The starting design was an 81-residue minibinder of three helices, modelled against the DNA mismatch repair protein MutT from Rhodovulum.

Target sequence: MRDEPFGGAKLALLTGRGLVSILRDDVPRIAWPGHWDFAGGAREGRESPSACVLRETREELGLELDPGRLIWRRTYLNSNGRPVWFFVARIGAAEIARIRFGDEGQGWAVMPVADYLAHPKGIGQIKERLADYLAVQPGA

Starting binder sequence: MSKAERIIELIYDALGAESLEEVEALLGYLAKQLARVEEALRELKETGTEEEREAYRQAKASVERRVERLRKVKERLEAAQ

Here is the predicted structure of the unmutated complex.
Amino acid sequence: MRDEPFGGAKLALLTGRGLVSILRDDVPRIAWPGHWDFAGGAREGRESPSACVLRETREELGLELDPGRLIWRRTYLNSNGRPVWFFVARIGAAEIARIRFGDEGQGWAVMPVADYLAHPKGIGQIKERLADYLAVQPGA
Amino acid sequence: MSKAERIIELIYDALGAESLEEVEALLGYLAKQLARVEEALRELKETGTEEEREAYRQAKASVERRVERLRKVKERLEAAQ
């Protein structure tokens, strides 16, 4: 329905050693098979964009983050013409140690930001969105 | 060169040898996405919330930025032929 406010949300989880990425299943029926993705997914019910991305982060990585941890947000367009949200948060070593990977995907890793941007299995749209964030950071 | 410009150049250099055919296909796809967001904005002009309109305006801007980046890649590939 065209009056839905957004289709989904993704979260860049930045750390002192890079970013948290999730390796998607390598099967032909899904989008971006075998690619490194970020936590996130489609809107469920009437949740807000921040509620959506925090729910997905809890489900996929077992992390409970307060909404105040979301330090940046911007909208983009998905393939269906719906707005999608891209959020950024920073987490520390204690939060990384608490990650409990869910069932979706092949696994997760902390990857240097430059390595993700250059990775042949990084998702191009995510690289561009991450670059938008980095461009507005003074000095990083 | 700005930090953002360097990062974008690194992304496109890592994909570096995208053919003109691939770039044209991506530009065609983005033109369709732009048309969709413009139609949504027309429909939301009188009936949507300001939050809805702002989300679609920001999404439109993101498509426009990607189109501009790809046009630069296209010019570079054309110059290399």
């Amino acid at each position: 329905m065209r009056d839905e406010p957004f289709g989904g949300a993704k979260l860049a989880l930045l750390t002192g050693r890079g970013l948290v990425s999730i390796l998607r299943d390598d099967v032909p029926r899904i989008a971006w098979p075998g690619h490194w993705d970020f936590a996130g997914g489609a809107r469920e019910g009437r949740e807000s964009p921040s509620a959506c991305v925090l729910r997905e982060t809890r489900e996929e990585l077992g992390l409970e983050l307060d909404p105040g941890r979301l330090i940046w947000r911007r909208t983009y367009l998905n393939s269906n013409g719906r707005p999608v949200w891209f959020f950024v948060a920073r987490i520390g070593a204690a939060e990384i140690a608490r990650i409990r990977f869910g069932d979706e995907g092949q696994g997760w890793a902390v990857m240097p930001v430059a390595d993700y941007l250059a990775h042949p299995k990084g998702i191009g749209q995510i690289k561009e969105r991450l670059a938008d964030y980095l461009a507005v950071q003074p000095g990083a | 060169m700005s930090k953002a410009e360097r990062i974008i150049e690194l992304i496109y250099d890592a994909l570096g040898a995208e053919s003109l055919e691939e770039v044209e296909a991506l530009l065609g796809y983005l033109a369709k996405q732009l048309a969709r967001v413009e139609e949504a904005l027309r429909e939301l002009k009188e009936t949507g919330t300001e939050e809805e309109r702002e989300a679609y305006r920001q999404a439109k801007a993101s498509v426009e930025r990607r189109v501009e980046r790809l046009r630069k890649v296209k010019e570079r590939l054309e110059a290399a032929q």

Binder helix 3 lay along the target's strand residues R74 to L77, reaching P5 and P83 at one end and the acidic E128 and D132 at the other. Helix 2 met target L77, N78 and S79, while helix 1 rested against a helical patch of the target that included L117, A131 and L134. Nothing was measured in a lab: the structures were predicted, and each effect was judged by a computed score for the interface.

## Candidate 1: position 59

The change was A to L at position 59, where the helix 3 alanine sat against target Y76 and L77 and made a backbone hydrogen bond to T75. Predicted affinity was far lower, and the starting design remained the parent. The candidate could not be placed reliably, probably because leucine needed more room than the strand allowed.

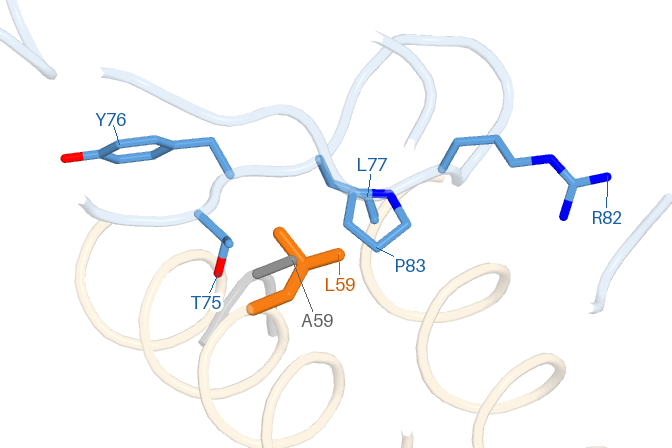
A to L at position 59, overlaid on the parent's pose, with the old side chain gray, the new one orange, and target T75, Y76, L77 and P83 blue. Dashes in these pictures mark polar contacts in a single prediction; the text counts only contacts that most of the models share.

## Candidate 2: position 52

E to A at position 52 shortened a helix 3 residue that leaned on target P5. This candidate was superior by the score and became the parent. Alanine kept the contact, and binder E51 now touched P5 too. A proline ring offers no partner for a charge, so a small nonpolar neighbour may have suited it better.

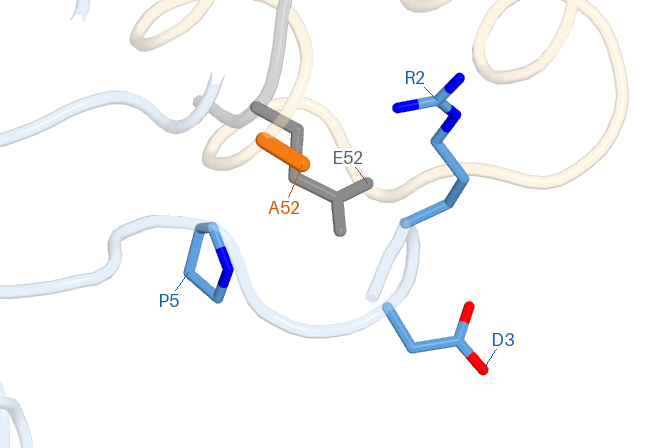
E to A at position 52, with target R2, D3 and P5.

## Candidate 3: position 66

Binder R66 lay against target E128 and formed a salt bridge with it. Changing R to E at position 66 was predicted to destabilize the complex greatly. No dependable arrangement emerged, plausibly because an attraction had become a repulsion between two acids.

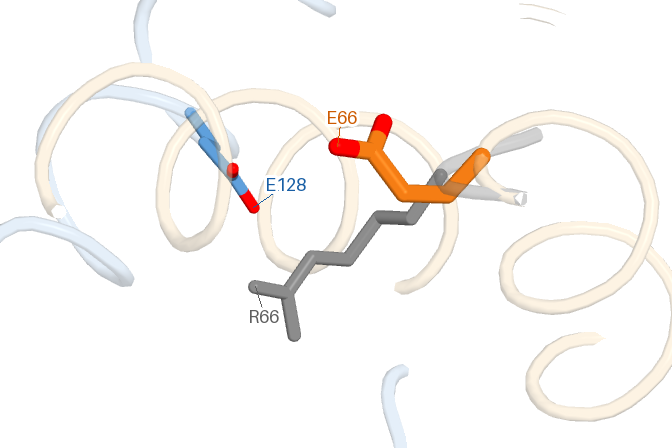
R to E at position 66, overlaid on the parent's pose beside target E128.

## Candidate 4: positions 8 and 15

I to L at position 8 came with L to A at position 15. The isoleucine, in helix 1, had only grazed target A131, and the loop leucine had no lasting contact. The pair was inferior by the score.

Binder L8 made no consistent contact, and A15 brushed target E128. The binder also shifted: its Y12 met target W32 and Q125, its I11 left target L117 and K127, and its R36 lost a hydrogen bond to target N80. That rearrangement may explain the loss, which could not be assigned to either change.

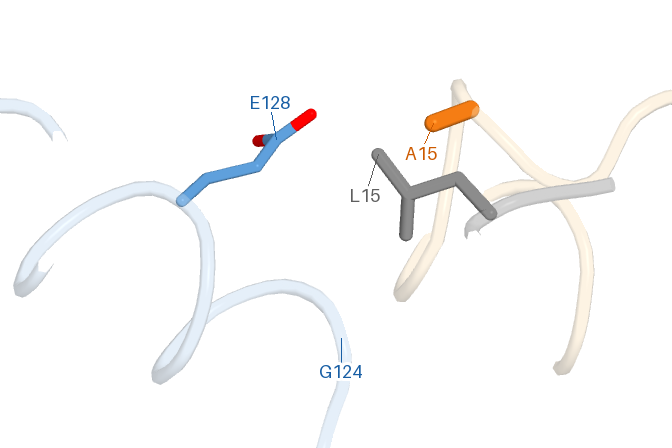
L to A at position 15, with target G124 and E128.

## Candidate 5: position 62

S to T at position 62 added a methyl group to a helix 3 residue that touched target Y76 and hydrogen-bonded to the backbone of T75. Predicted affinity was lower than the parent's. Threonine kept both interactions, and binder K3 reached target A140, so the contacts did not explain the result.

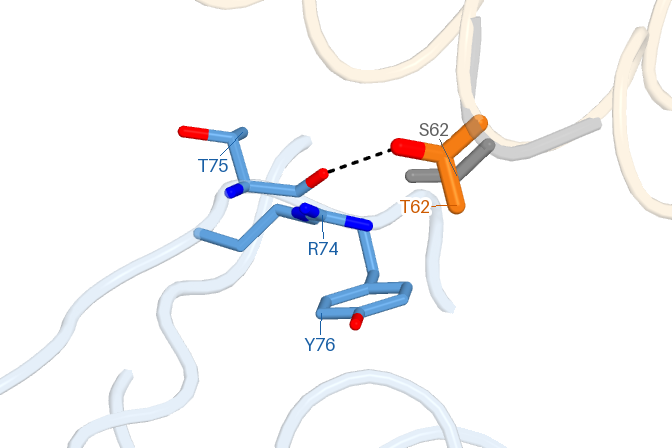
S to T at position 62, with target R74, T75 and Y76.

## Candidate 6: position 36

In helix 2, R to P at position 36 replaced an arginine that hydrogen-bonded to the target backbone at S79 and N80 and rested on N80. The change was predicted to destabilize the complex. Proline found no regular partner, and binder Q33 lost its bond to target N78. Proline cannot donate hydrogen bonds and may also have distorted the helix.

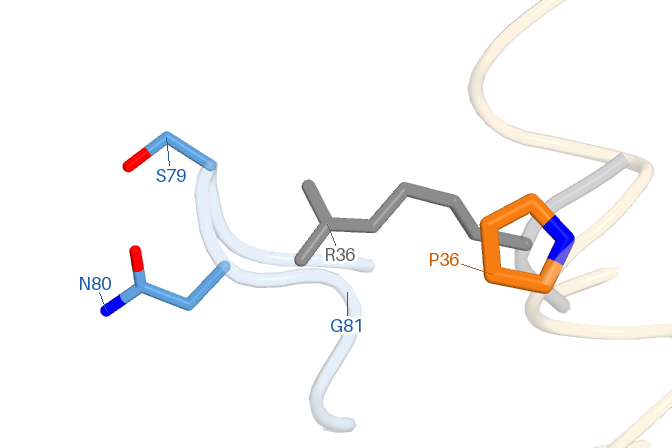
R to P at position 36, with target S79, N80 and G81.

## Candidate 7: position 66

R to Y at position 66 put an aromatic ring in place of the arginine paired with target E128. By the score it was far inferior, and its position on the target was uncertain. Since a neutral residue fared badly here, as the acid had, the positive charge itself probably mattered.

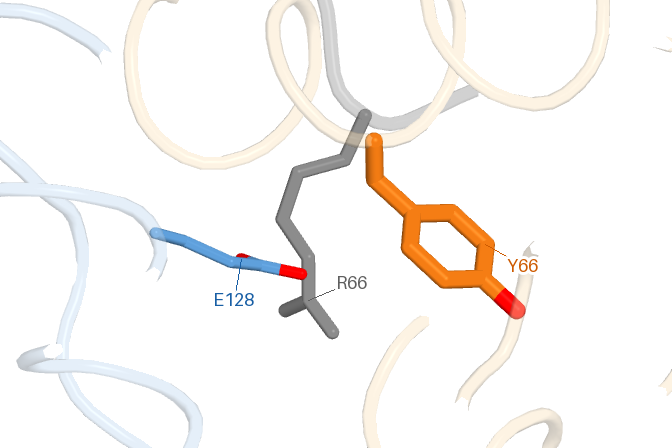
R to Y at position 66, overlaid on the parent's pose beside target E128.

## Candidate 8: position 33

Binder Q33, in helix 2, lay on target L77 and hydrogen-bonded to the backbone of N78. With Q to L at position 33, predicted affinity was lower. The prediction settled on no clear binding mode. Leucine is of similar size but lacks the amide, which suggested that the hydrogen bond helped locate the helix.

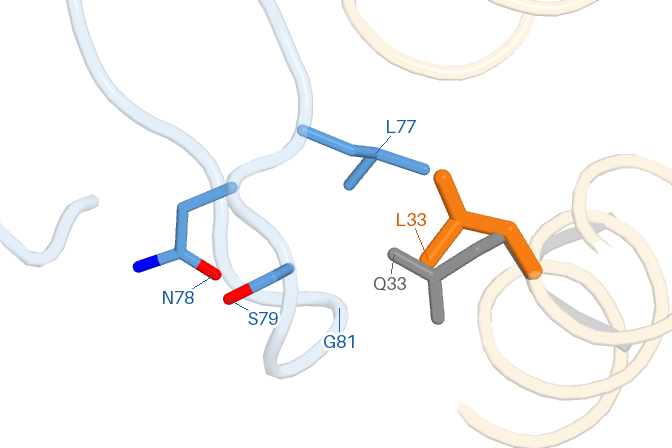
Q to L at position 33, with target L77, N78, S79 and G81.

## Candidate 9: positions 15 and 51

This candidate combined L to V at position 15 with E to N at position 51. The loop leucine had no persistent target contact, while the helix 3 glutamate touched target P5. Together the changes were predicted to destabilize the complex severely, and no trustworthy placement was found. Both new residues favor helices less than the old ones, but whether either disturbed the fold was unresolved.

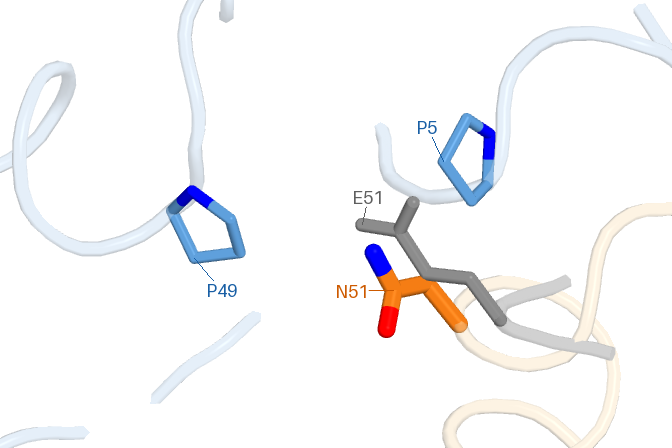
E to N at position 51, overlaid on the parent's pose, with target P5 and P49.

## Candidate 10: positions 33 and 65

Q to T at position 33 was paired with R to K at position 65. The glutamine had engaged target L77 and N78, and the arginine had lain against the similarly charged target R74. Predicted affinity was much lower, with no reliable geometry to inspect. Threonine may have been too short to reach the target backbone, though its effect could not be separated from lysine's.

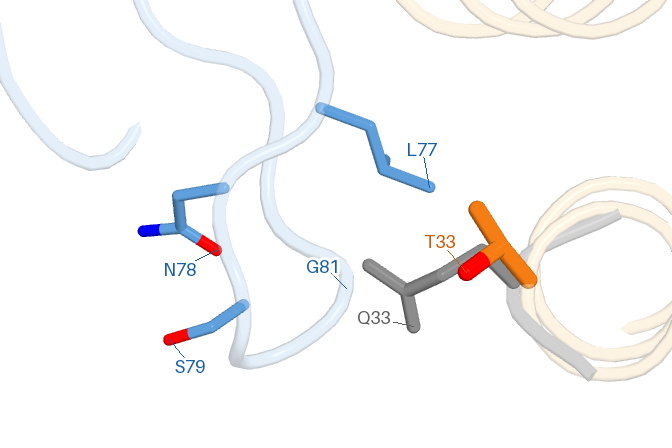
Q to T at position 33, overlaid on the parent's pose, with target L77, N78, S79 and G81.

## Candidate 11: position 56

Y to L at position 56 removed a helix 3 ring that rested on target P83. The candidate proved far inferior by the score and had no well-defined position on the target. Aromatic rings stack well against proline, and leucine probably could not supply the same broad, flat face.

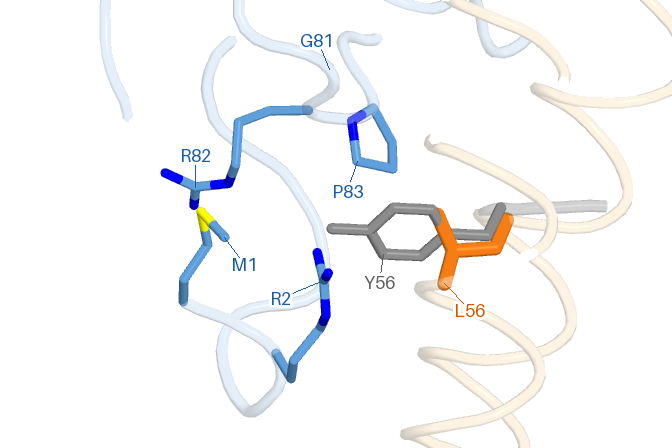
Y to L at position 56, overlaid on the parent's pose, with target R2, G81, R82 and P83.

## Candidate 12: position 44

Binder L44, in helix 2, touched target R2. The change of L to K at position 44 gave a far lower predicted affinity and left the binding mode unclear. Lysine may have repelled the target arginine, or the loss of leucine's nonpolar packing may have been enough.

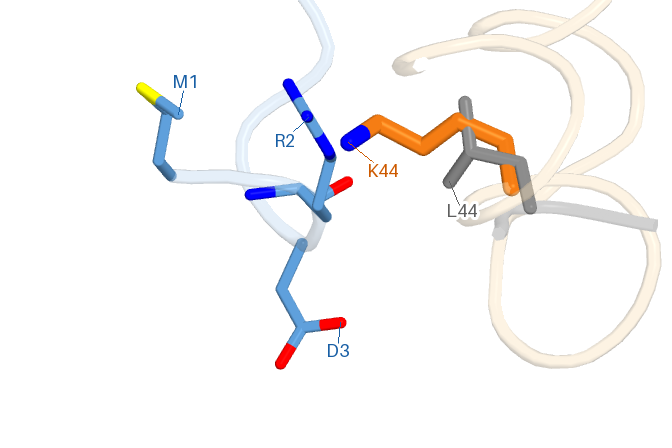
L to K at position 44, overlaid on the parent's pose, with target M1, R2 and D3.

## Candidate 13: position 65

R to E at position 65 reversed the charge of the helix 3 residue lying against target R74. It was predicted to stabilize the complex and was carried forward alongside binder A52. The glutamate formed a salt bridge with target R74, to which binder S62 also gained a hydrogen bond. Turning repulsion into attraction apparently outweighed the glutamate's closeness to the acidic target D132.

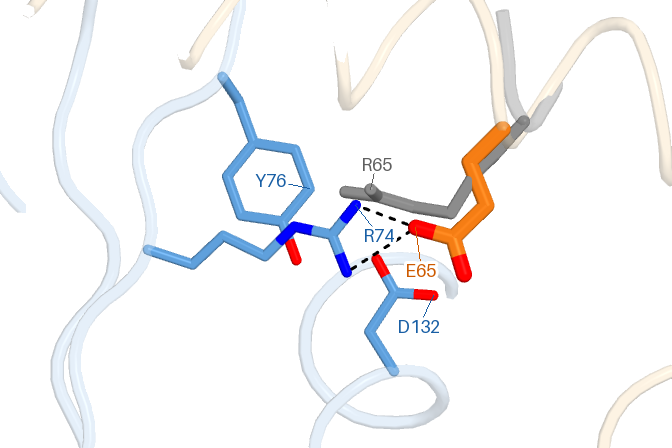
R to E at position 65, with target R74, Y76 and D132.

## Candidate 14: position 44

L to Q at position 44 put a neutral polar residue where leucine had met target R2. Against the new parent, it was far inferior by the score. Glutamine made no lasting contact, and target R2 also lost its packing with binder A40 and its salt bridge with binder E43. With both polar replacements faring poorly, lost hydrophobic packing seemed a likelier cause than charge alone.

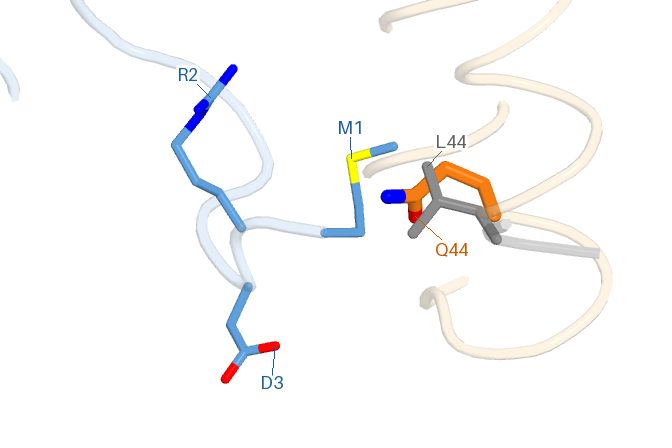
L to Q at position 44, with target M1, R2 and D3.

## Candidate 15: positions 12 and 62

Y to R at position 12 came together with S to T at position 62. In the parent, the helix 1 tyrosine had no consistent target contact, while the serine touched target Y76 and hydrogen-bonded to R74 and the T75 backbone. Predicted affinity was far higher, and both changes passed into the parent.

Binder R12 lay across target A131, D132 and A135 and formed a salt bridge with D132, despite being near the positive R74. Threonine kept the serine's contacts except the bond to target R74. Binder Y56 gained a hydrogen bond to target R82, binder A59 reached target P83, and binder R66 replaced R69 in pairing with target D132. Binder E65 no longer sat close to that acid, while binder A40 left target R2. Better charge pairing was a plausible reason, particularly as threonine alone had been unfavorable on an earlier parent, but the arginine was never tested by itself.

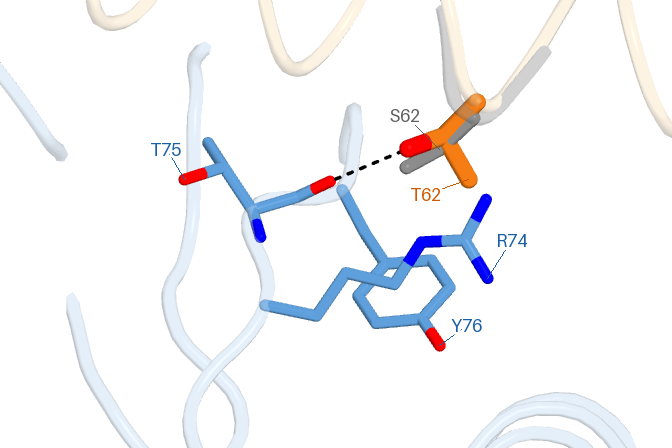
S to T at position 62, with target R74, T75 and Y76.

## Candidate 16: position 33

Q to L at position 33 was tried on the updated parent, whose glutamine still touched target L77 and bonded to the N78 backbone. The change was predicted to destabilize the complex strongly. Leucine lost both contacts and rested on target S79 instead, while binder R12 was no longer close to target R74. Easing that repulsion apparently did not make up for losing the glutamine's hold on the strand.

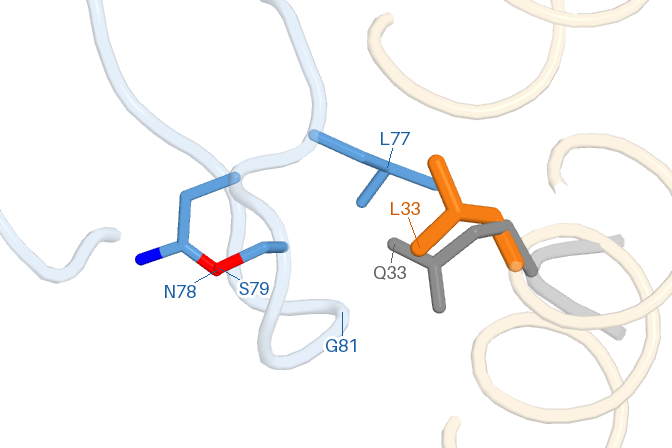
Q to L at position 33, with target L77, N78, S79 and G81.

## Candidate 17: position 29

Y to E at position 29 replaced a helix 2 tyrosine that only skimmed target S79. The candidate was far inferior by the score and could not be positioned with confidence. So faint a contact did not explain the loss. The ring may have supported the binder's fold, or the new acid may have been unwelcome near target E128.

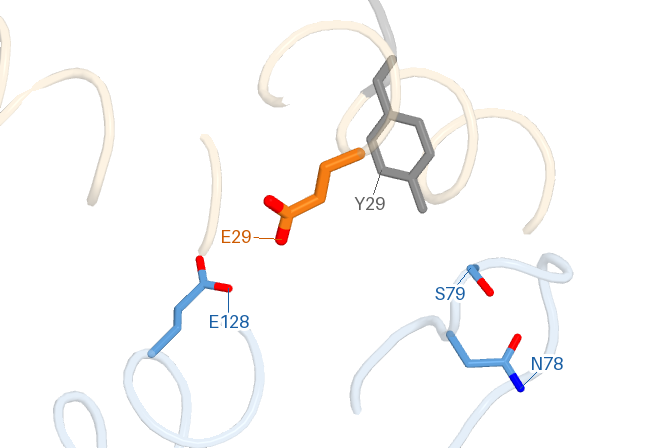
Y to E at position 29, overlaid on the parent's pose, with target N78, S79 and E128.

## Candidate 18: positions 7 and 55

I to F at position 7 and A to L at position 55 enlarged residues that touched target L117 and P83, respectively. Predicted affinity was lower for the pair.

Phenylalanine added target A118, and leucine spread over target P5, F6, T75, P83 and W85. Binder A59 gained a backbone hydrogen bond to target T75, and binder T62 met target R74. However, binder E51 left target P5, and binder Y56 and Q58 lost their hydrogen bonds to target R82 and T75. Extra bulk may have displaced useful interactions, though neither change was isolated.

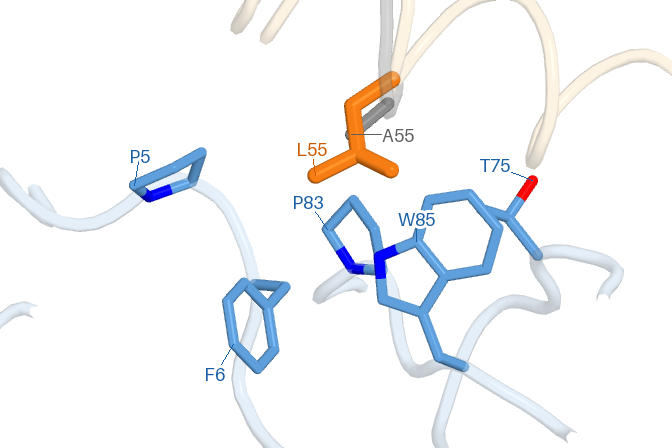
A to L at position 55, with target P5, F6, T75, P83 and W85.

## Candidate 19: position 58

Q to S at position 58 shortened a helix 3 residue that touched target T75 and hydrogen-bonded to it. The candidate was about level by the score, so the parent was retained. Serine preserved both interactions, which probably explained the tolerance, and binder I8 gained contact with target L117.

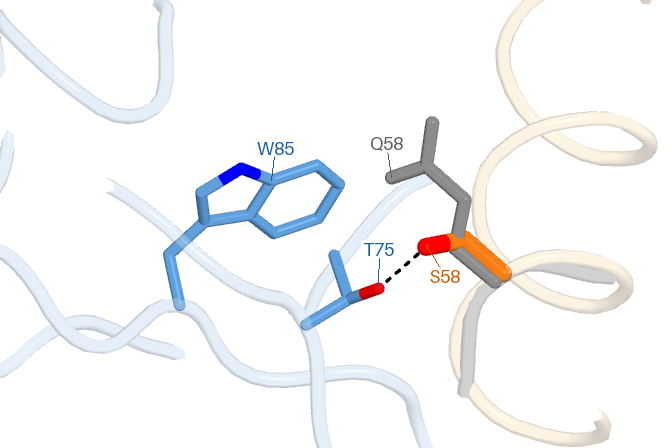
Q to S at position 58, with target T75 and W85.

## The resulting design

The best design was candidate 15, far superior to the start by the score and with a confidently predicted interface. It carried Y to R at position 12, E to A at position 52, S to T at position 62 and R to E at position 65.

Final binder sequence: MSKAERIIELIRDALGAESLEEVEALLGYLAKQLARVEEALRELKETGTEEAREAYRQAKATVEERVERLRKVKERLEAAQ

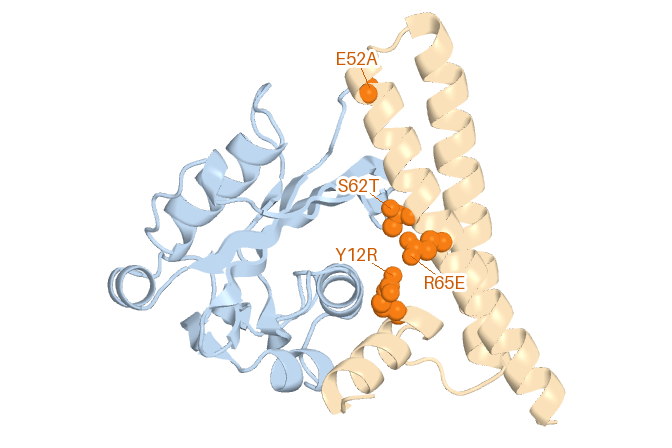
The whole final complex, with the target pale blue, the binder pale orange, and side chains that differ from the start as orange spheres.

## What the predictions favored

The predictions favored charges matched to their local partners: glutamate at binder position 65 facing target R74, and arginine at 66 facing target E128 and D132. Arginine at binder position 12 joined the same acidic patch, although its apparent benefit was seen only together with threonine at 62.

Along the target's strands, the preferred binder residues were a small alanine at 59 against target Y76 and L77, an aromatic tyrosine at 56 over target P83, and a glutamine at 33 bonding to the target N78 backbone. Arginine at binder position 36 held the adjoining target loop, and either glutamine or serine at 58 served target T75. Near the target's N terminus, binder position 52 did better with alanine than glutamate, and 44 with leucine than either polar replacement.

The predictions argued against leucine's bulk at binder position 59, proline at 36, and losing the positive charge at 66, the amide at 33 or the tyrosines at 29 and 56. Enlarging 7 and 55 together also lowered predicted affinity despite adding contacts, so the modelled target appeared to reward close fit, hydrogen bonds and complementary charge more than extra hydrophobic surface.